The target is a GAF domain-containing protein from Herbidospora, possibly a single domain of it.

Target sequence: MSGPGVEFLLANVLQGVADLSGVDGAALRLLDDTDRLRMVGATDEDGWVLERAGCSALSVPLIEGREVIGELTLYTHERHEWSRSEVEKGARLGELVVVALEAMAGGRTESSASGQVR

Starting antibody Fv, numbered sequentially along each chain: VH: QVQLVQSGAEVKKPGSSVKVSCKASGGTLSRYGISWVRQAPGQGLEWMGGIIPVFGTLNYAQKFQGRVTITADESTSTAYMELSSLRSEDTAVYYCARGSPVKGGYIRRLLAALDIWGQGTTVTVSS VL: QSALTQPASVSASPGQSITISCTGTSSDVGYYDLVSWYQQHPGKAPKLLIFDVSTRPSGVSHRFSGSKSGNTASLTISGLQAEDEADYYCSSLDSSDKLVFGTGTKVTVL

In silico complex, binder last:
């Protein structure tokens, strides 16, 4: 189930995460059924190519239940040393991203089943 | 029920290398941190390093940097630890252990809370 | 980096409570809330008792509890039983993301 709506919603979530973190951008990778990380969204072009010189990145594992499901990457376009408080905030935002991903999957199912959307 | 099964005991000469395997049965290793911990006779636990395969993360204890190589084969759910330039003080039981994924961490935290342990592999380096 | 400091041994009678300390620095025990405790019976692999300072994994008795203040973490074993006689190790992730174990504590049930 792919489409412009899911991609647009994900981009908005990632932009919100970047804004709340005070970073230049965010990127999301999810594990596929072969346990390879696949980029599924980013706030900008630099998020799609995180190996750019001069960027700094903080990687946050995404955990659902007791399993790693992906990676949220917060990045700056310049060298940055990540403080403990920034790391902890990033971890909390990762938890919110997992909740958002669950809602996107469940919301599509609920919309299809009930036809009730506010 | 996941179990970690390690390769059998080894007797080695000083200056050689040893490679210990750690296979997950009943599950996979790729989404978990796998740490290697050793214990010399009558001594405490000593962390050597670990790997998180899906993130490509490798982390070695400073003491072993340059002598230890940790790898994983995701297709067989097997992790490996190779220690080179063996000395008599490397005589120990070598454990692999799986980190427990917990909410609210960052990637290297996955190497820390070791909830499933292999049975241990005795390596004896004879002088 | 030195091992985290634990008492070499602690003993008590069945039914009593004991507390094992684990003292590090602001760069390890005091840096994150990532302290774990392990129990090891002779000839056996370690078993995780506590992680994240105070969280018990499923299947671990509520008689085991953990806490931390400053650079010192503590494991408390209440209602001491004969099977609790074992070696106990703390561990912490340090500020350089290295895992550091404690020196170990032998618990003897009198």
């Amino acid at each position: 189930m792919s489409g412009p709506g899911v991609e647009f919603l994900l981009a908005n979530v990632l932009q919100g995460v970047a804004d709340l973190s005070g970073v230049d951008g965010a990127a999301l990778r999810l594990l596929d059924d072969t346990d390879r990380l696949r980029m599924v969204g980013a706030t900008d072009e630099d998020g799609w190519v995180l190996e750019r010189a001069g960027c700094s990145a903080l990687s946050v594992p995404l955990i659902e239940g007791r399993e790693v499901i992906g990676e949220l990457t917060l990045y700056t376009h310049e060298r940055h040393e990540w403080s403990r408080s920034e790391v902890e905030k990033g971890a909390r935002l990762g938890e919110l991203v997992v909740v958002a991903l669950e809602a996107m999957a469940g919301g599509r199912t609920e919309s299809s089943a009930s036809g009730q959307v506010r | 029920q996941v179990q970690l099964v390690q390769s059998g005991a080894e007797v080695k000469k000083p200056g050689s290398s040893v490679k210990v395997s750690c296979k997950a049965s009943g599950g996979t290793l790729s989404r978990y941190g796998i740490s290697w911990v050793r214990q010399a006779p009558g001594q405490g636990l000593e962390w050597m390093g670990g790997i998180i395969p899906v993130f490509g993360t490798l982390n070695y204890a400073q003491k072993f940097q340059g002598r230890v190589t940790i790898t994983a084969d995701e297709s067989t759910s097997t992790a490996y630890m190779e220690l080179s330039s063996l000395r008599s003080e490397d005589t120990a039981v070598y454990y692999c252990a799986r980190g427990s994924p917990v909410k609210g961490g960052y990637i290297r935290r996955l190497l820390a809370a070791l909830d499933i342990w292999g049975q241990g592999t005795t390596v004896t380096v004879s002088s | 980096q030195s091992a985290l400091t634990q008492p070499a041994s602690v003993s008590a009678s069945p039914g009593q409570s004991i507390t094992i300390s684990c003292t590090g620095t602001s760069s390890d025990v005091g840096y994150y809330d990532l302290v774990s405790w392990y129990q090891q019976h002779p000839g056996k692999a370690p078993k995780l008792l506590i992680f994240d300072v105070s969280t018990r994994p499923s299947g671990v008795s509520h008689r085991f509890s953990g806490s931390k203040s400053g650079n010192t973490a503590s494991l408390t074993i209440s209602g001491l039983q004969a099977e609790d006689e074992a070696d106990y190790y703390c561990s912490s992730l340090d500020s350089s993301d290295k895992l550091v174990f404690g020196t170990g504590t032998k618990v003897t049930v009198l």

All structures and binding outcomes here are computer predictions, with nothing measured in the lab.

What does heavy-chain G104Y do in CDR-H3?

Result: The mutation is expected to reduce affinity sharply. In the baseline, the backbone of G104 hydrogen bonds to E95 on a target helix. The tyrosine variant cannot be placed on the target with confidence, so its contacts are unknown, but a large ring may not fit where the loop runs so close to the helix.

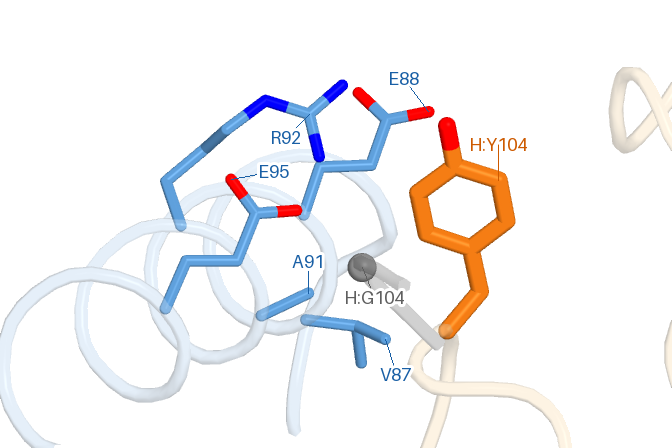
Heavy-chain G104Y overlaid on the earlier design's pose near target A91, R92 and E95, with the old side chain gray, the new one orange and target residues blue. The close-ups each come from a single predicted structure, whose polar contacts are dashed; the discussion ignores those that don't recur across predictions.

How does heavy-chain G105D fare, one residue along?

Result: Affinity is expected to drop. G105 only grazes target V60, P61 and A91, and the aspartate variant has no reliable pose. A charge beside these nonpolar residues could be costly, as could losing glycine's flexibility.

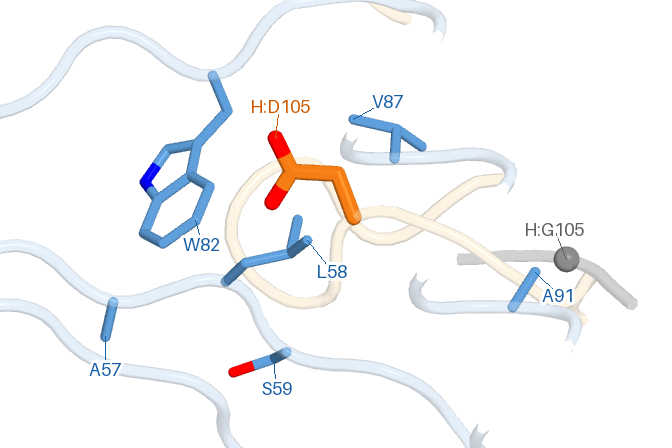
Heavy-chain G105D overlaid on the earlier design's pose, with target L58, S59, W82, V87 and A91.

What about heavy-chain D115E, near the end of CDR-H3?

Result: This mutation is expected to enhance affinity, and it joins the baseline. D115 makes only glancing contact with R66 in a target loop, whereas E115 forms a salt bridge with it. Glutamate carries the same charge one carbon farther out, which probably supplies the reach. Heavy-chain P101 stops packing against target I63, but the design comes out ahead anyway.

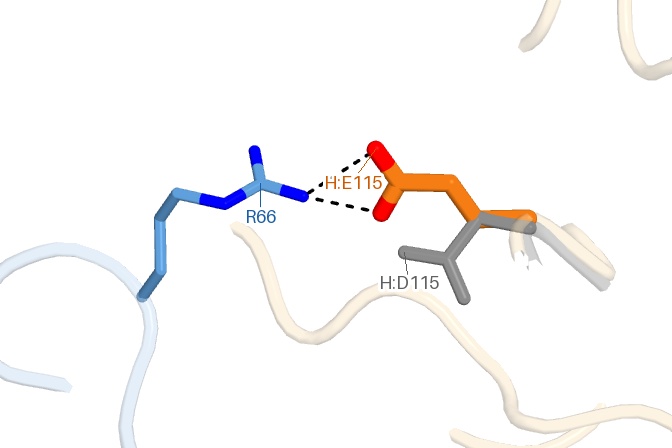
Heavy-chain D115E beside target R66.

What happens with heavy-chain F55H in CDR-H2?

Result: A large loss of affinity is predicted, so phenylalanine stays. F55 lies against L37, P61, V68, G70 and E71 on the target's strands. Histidine instead hydrogen bonds to S59 and E71 and packs against S59. Other contacts shift too, with heavy-chain V54 picking up target L37 and light-chain Y32 losing target R84. The new hydrogen bonds seem a poor trade for covering a largely nonpolar patch.

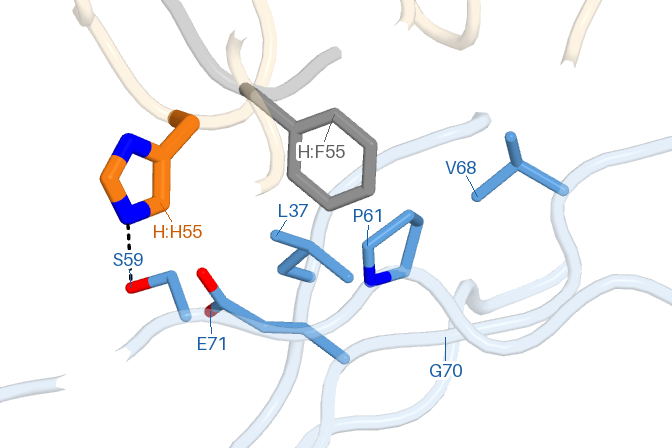
Heavy-chain F55H among target L37, S59, P61, V68, G70 and E71.

Does light-chain L34F, in CDR-L1, make a difference?

Result: It is expected to enhance affinity and is carried forward. Neither leucine nor phenylalanine touches the target consistently, so the contacts do not explain the gain. The ring might help support the antibody's own loops, but that is a guess.

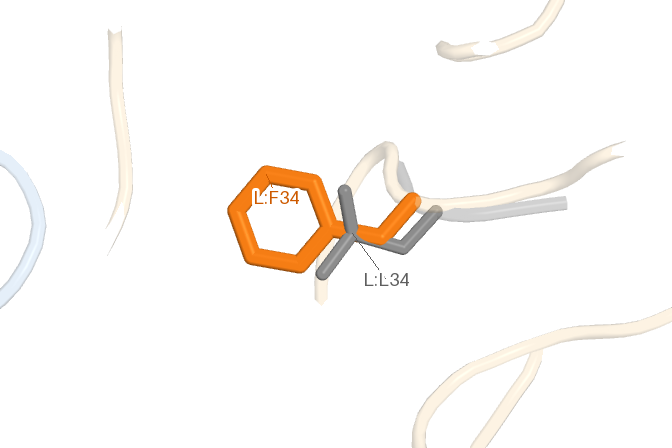
Light-chain L34F, with no target residue close enough to draw.

Back in CDR-H3, what does heavy-chain G104A do?

Result: The model expects it to reduce affinity. Glycine's backbone hydrogen bond to target E95 disappears, and alanine merely brushes P61, I63, A91 and E95. Taken with the tyrosine result, this suggests that the position needs glycine's small size or its freedom to adopt unusual backbone angles.

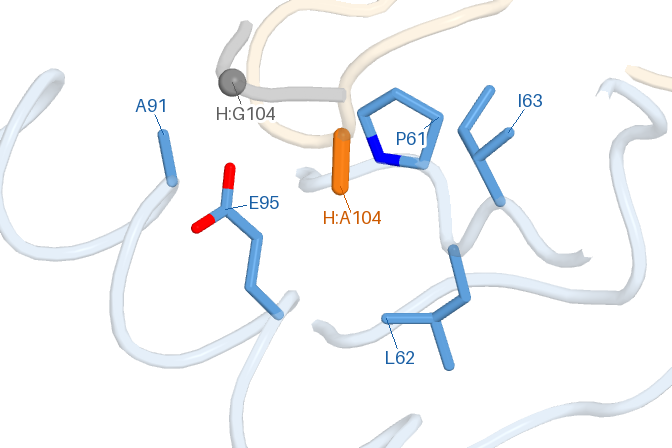
Heavy-chain G104A with target P61, L62, I63, A91 and E95.

How does the design respond to light-chain G30S?

Result: Predicted affinity is essentially unchanged, and the baseline keeps glycine. Both residues make only marginal contact with target R84. This CDR-L1 position appears to have room for a small side chain, though serine finds nothing useful to do there.

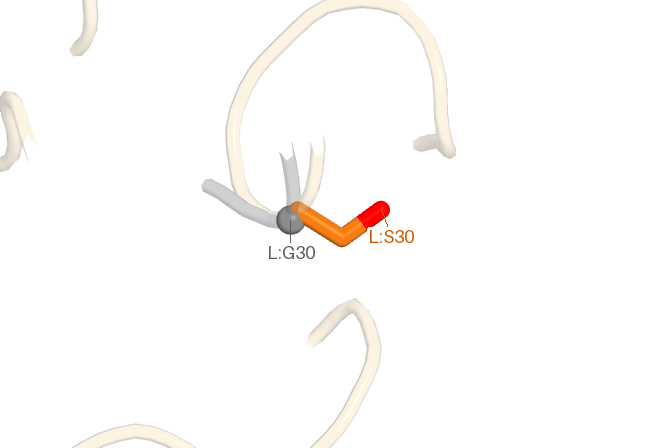
Light-chain G30S, with no target residue near enough to be shown.

What comes of heavy-chain Y106Q in CDR-H3?

Result: Affinity is expected to rise, and the mutation enters the baseline. Tyrosine packs against target V87, while glutamine reaches both V87 and L58. Next door, heavy-chain I107 gains a backbone-to-backbone hydrogen bond with target S59. The slimmer, more flexible side chain may let the loop settle against that strand. This apparently outweighs two heavy-chain losses: F55's contact with target P61 and S100's hydrogen bond to target R66.

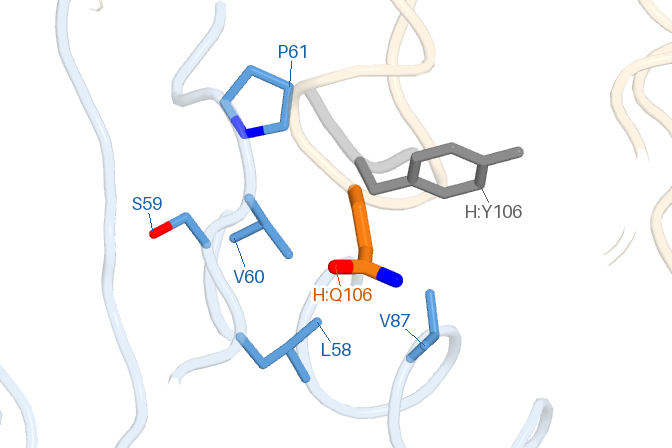
Heavy-chain Y106Q with target L58, S59, V60, P61 and V87.

What is the effect of heavy-chain R31G in CDR-H1?

Result: It is expected to reduce affinity substantially. R31 forms salt bridges with target D35 and E67, hydrogen bonds to the backbones of D32 and V68, and packs against L31 and D35. Glycine has no side chain to do this work, and the variant's binding pose is uncertain. Arginine's long, positively charged arm looks well matched to this acidic patch.

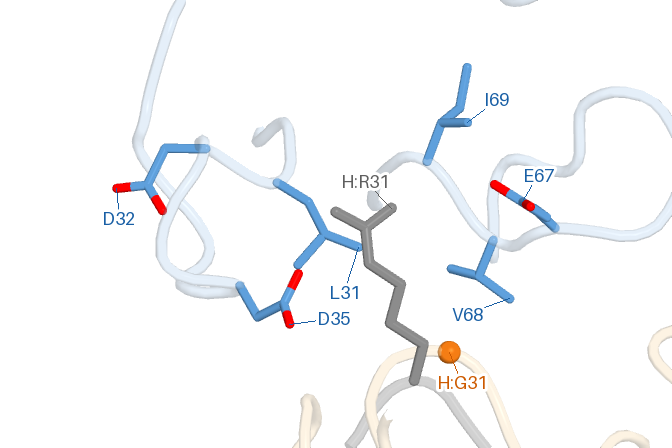
Heavy-chain R31G with target L31, D32, D35, E67 and V68.

And heavy-chain R31K, at the same position?

Result: Affinity is expected to hold about level, and arginine remains in the baseline. Lysine keeps the packing against target L31 and the salt bridge to E67, but gives up the D35 contacts and both backbone hydrogen bonds. Heavy-chain L110 also loses target V68. Set beside the glycine result, this implies that a long, positive side chain matters more than arginine's full network.

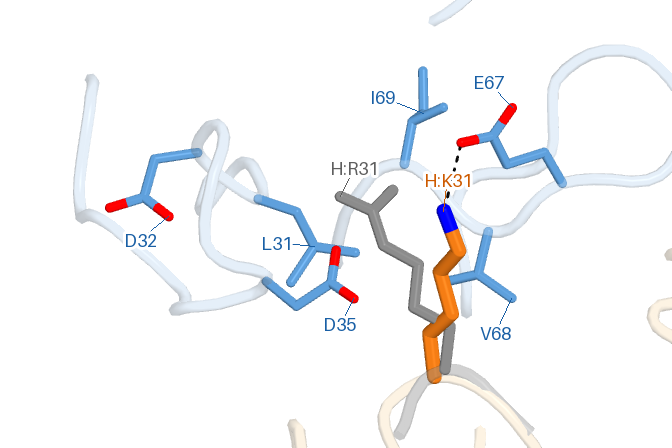
Heavy-chain R31K with target L31, D32, D35, E67 and V68.

Where does heavy-chain F55N leave the design?

Result: Weaker binding is predicted. Asparagine hydrogen bonds to target E71 but loses phenylalanine's packing against L37, V68, G70 and E71. Heavy-chain V54 again picks up target L37, while losing D35. As with histidine, a polar contact does not seem to replace a broad hydrophobic ring.

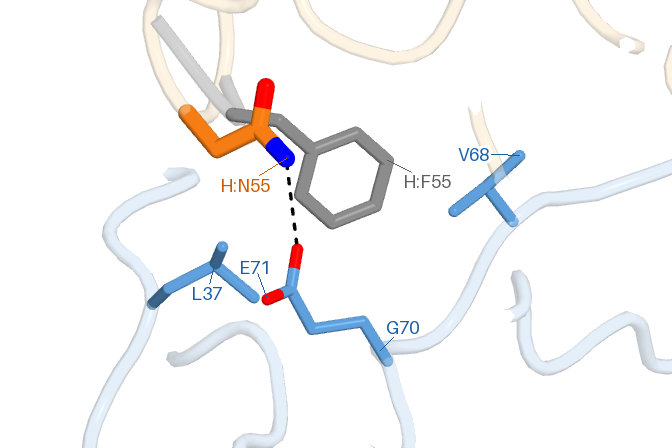
Heavy-chain F55N among target L37, V68, G70 and E71.

What does heavy-chain I107S change in CDR-H3?

Result: Little or no change in affinity is expected, so isoleucine stays. Serine preserves the backbone hydrogen bond to target S59 and the packing against S59 and P61, adding another hydrogen bond to S59 while losing E71. Nearby, heavy-chain F55 regains target P61 and heavy-chain L110 loses target V68. The exchanges may roughly cancel, with the backbone pairing mattering more than side-chain bulk.

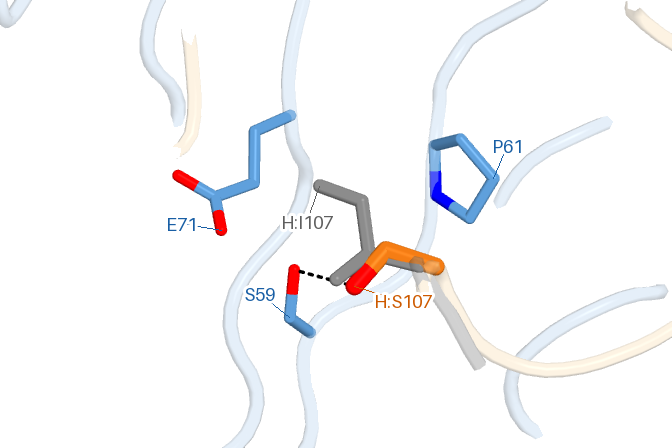
Heavy-chain I107S with target S59, P61 and E71.

How does heavy-chain V102P play out in the same loop?

Result: Expected affinity falls steeply. Valine hardly reaches target I63, whereas proline packs against it. However, heavy-chain K103 loses I63, heavy-chain V54 loses target D35, and heavy-chain F55 swaps target G70 for P61. A second proline directly after heavy-chain P101 may lock the loop into a less suitable shape, a cost that the added contact would not cover.

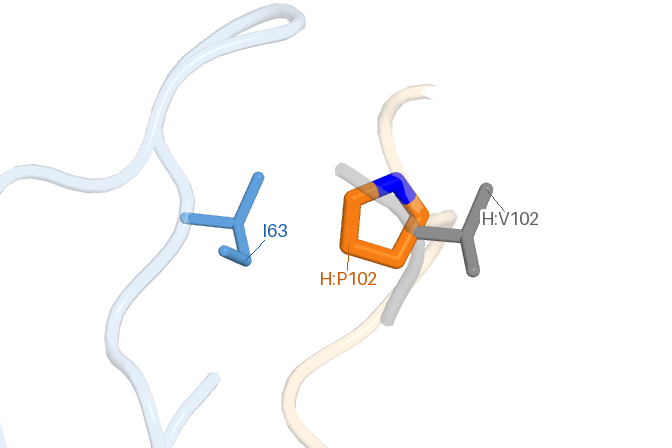
Heavy-chain V102P beside target I63.

What follows from heavy-chain R109G, also in CDR-H3?

Result: The mutation is expected to reduce affinity and is not kept. Neither residue makes a lasting contact with the target, yet light-chain Y32 loses its packing against target R84 and V87. The effect is probably indirect: arginine may help hold the neighboring loops in place, while glycine lets them loosen.

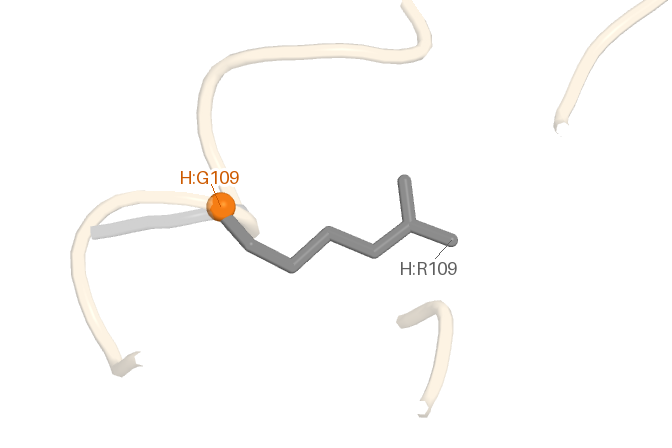
Heavy-chain R109G, with no target residue within drawing range.

The best design carries heavy-chain Y106Q + D115E and light-chain L34F. It has a confidently modelled interface and is predicted to bind far better than the starting antibody.

Final design: VH: QVQLVQSGAEVKKPGSSVKVSCKASGGTLSRYGISWVRQAPGQGLEWMGGIIPVFGTLNYAQKFQGRVTITADESTSTAYMELSSLRSEDTAVYYCARGSPVKGGQIRRLLAALEIWGQGTTVTVSS VL: QSALTQPASVSASPGQSITISCTGTSSDVGYYDFVSWYQQHPGKAPKLLIFDVSTRPSGVSHRFSGSKSGNTASLTISGLQAEDEADYYCSSLDSSDKLVFGTGTKVTVL

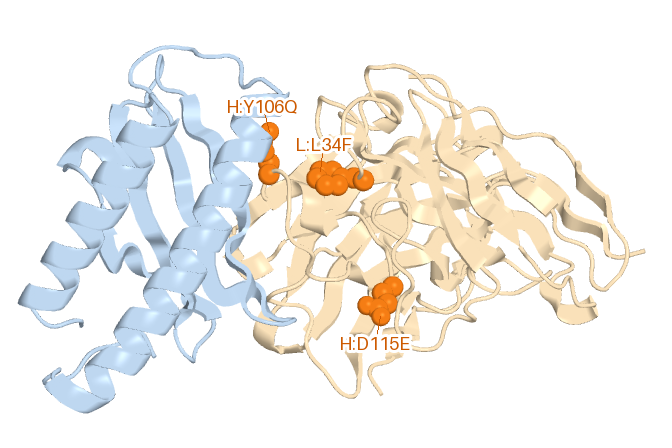
The whole final complex, with the target pale blue, the binder pale orange and the side chains that differ from the start as orange spheres.

Against this target, the predictions favor a long, positive side chain at heavy-chain 31, arginine or lysine, facing the acidic patch around target D35 and E67. They favor phenylalanine at heavy-chain 55, covering target L37, V68 and G70, with heavy-chain V54 and L110 adding nonpolar contact nearby.

In CDR-H3, they favor glycines at 104 and 105, glutamine at 106 against target L58 and V87, and a backbone pairing between 107 and target S59, which either isoleucine or serine can provide. Glutamate is preferred to aspartate at heavy-chain 115, although its salt bridge to target R66 is not evident in the final model. On the light chain, Y31 and Y32 hold the target helix around R84, and phenylalanine is favored at 34 without direct contact.

The changes to avoid, by these predictions, are polar replacements for heavy-chain F55, side chains at heavy-chain 104, aspartate at 105, proline at 102, and stripping heavy-chain R31 or R109 down to glycine.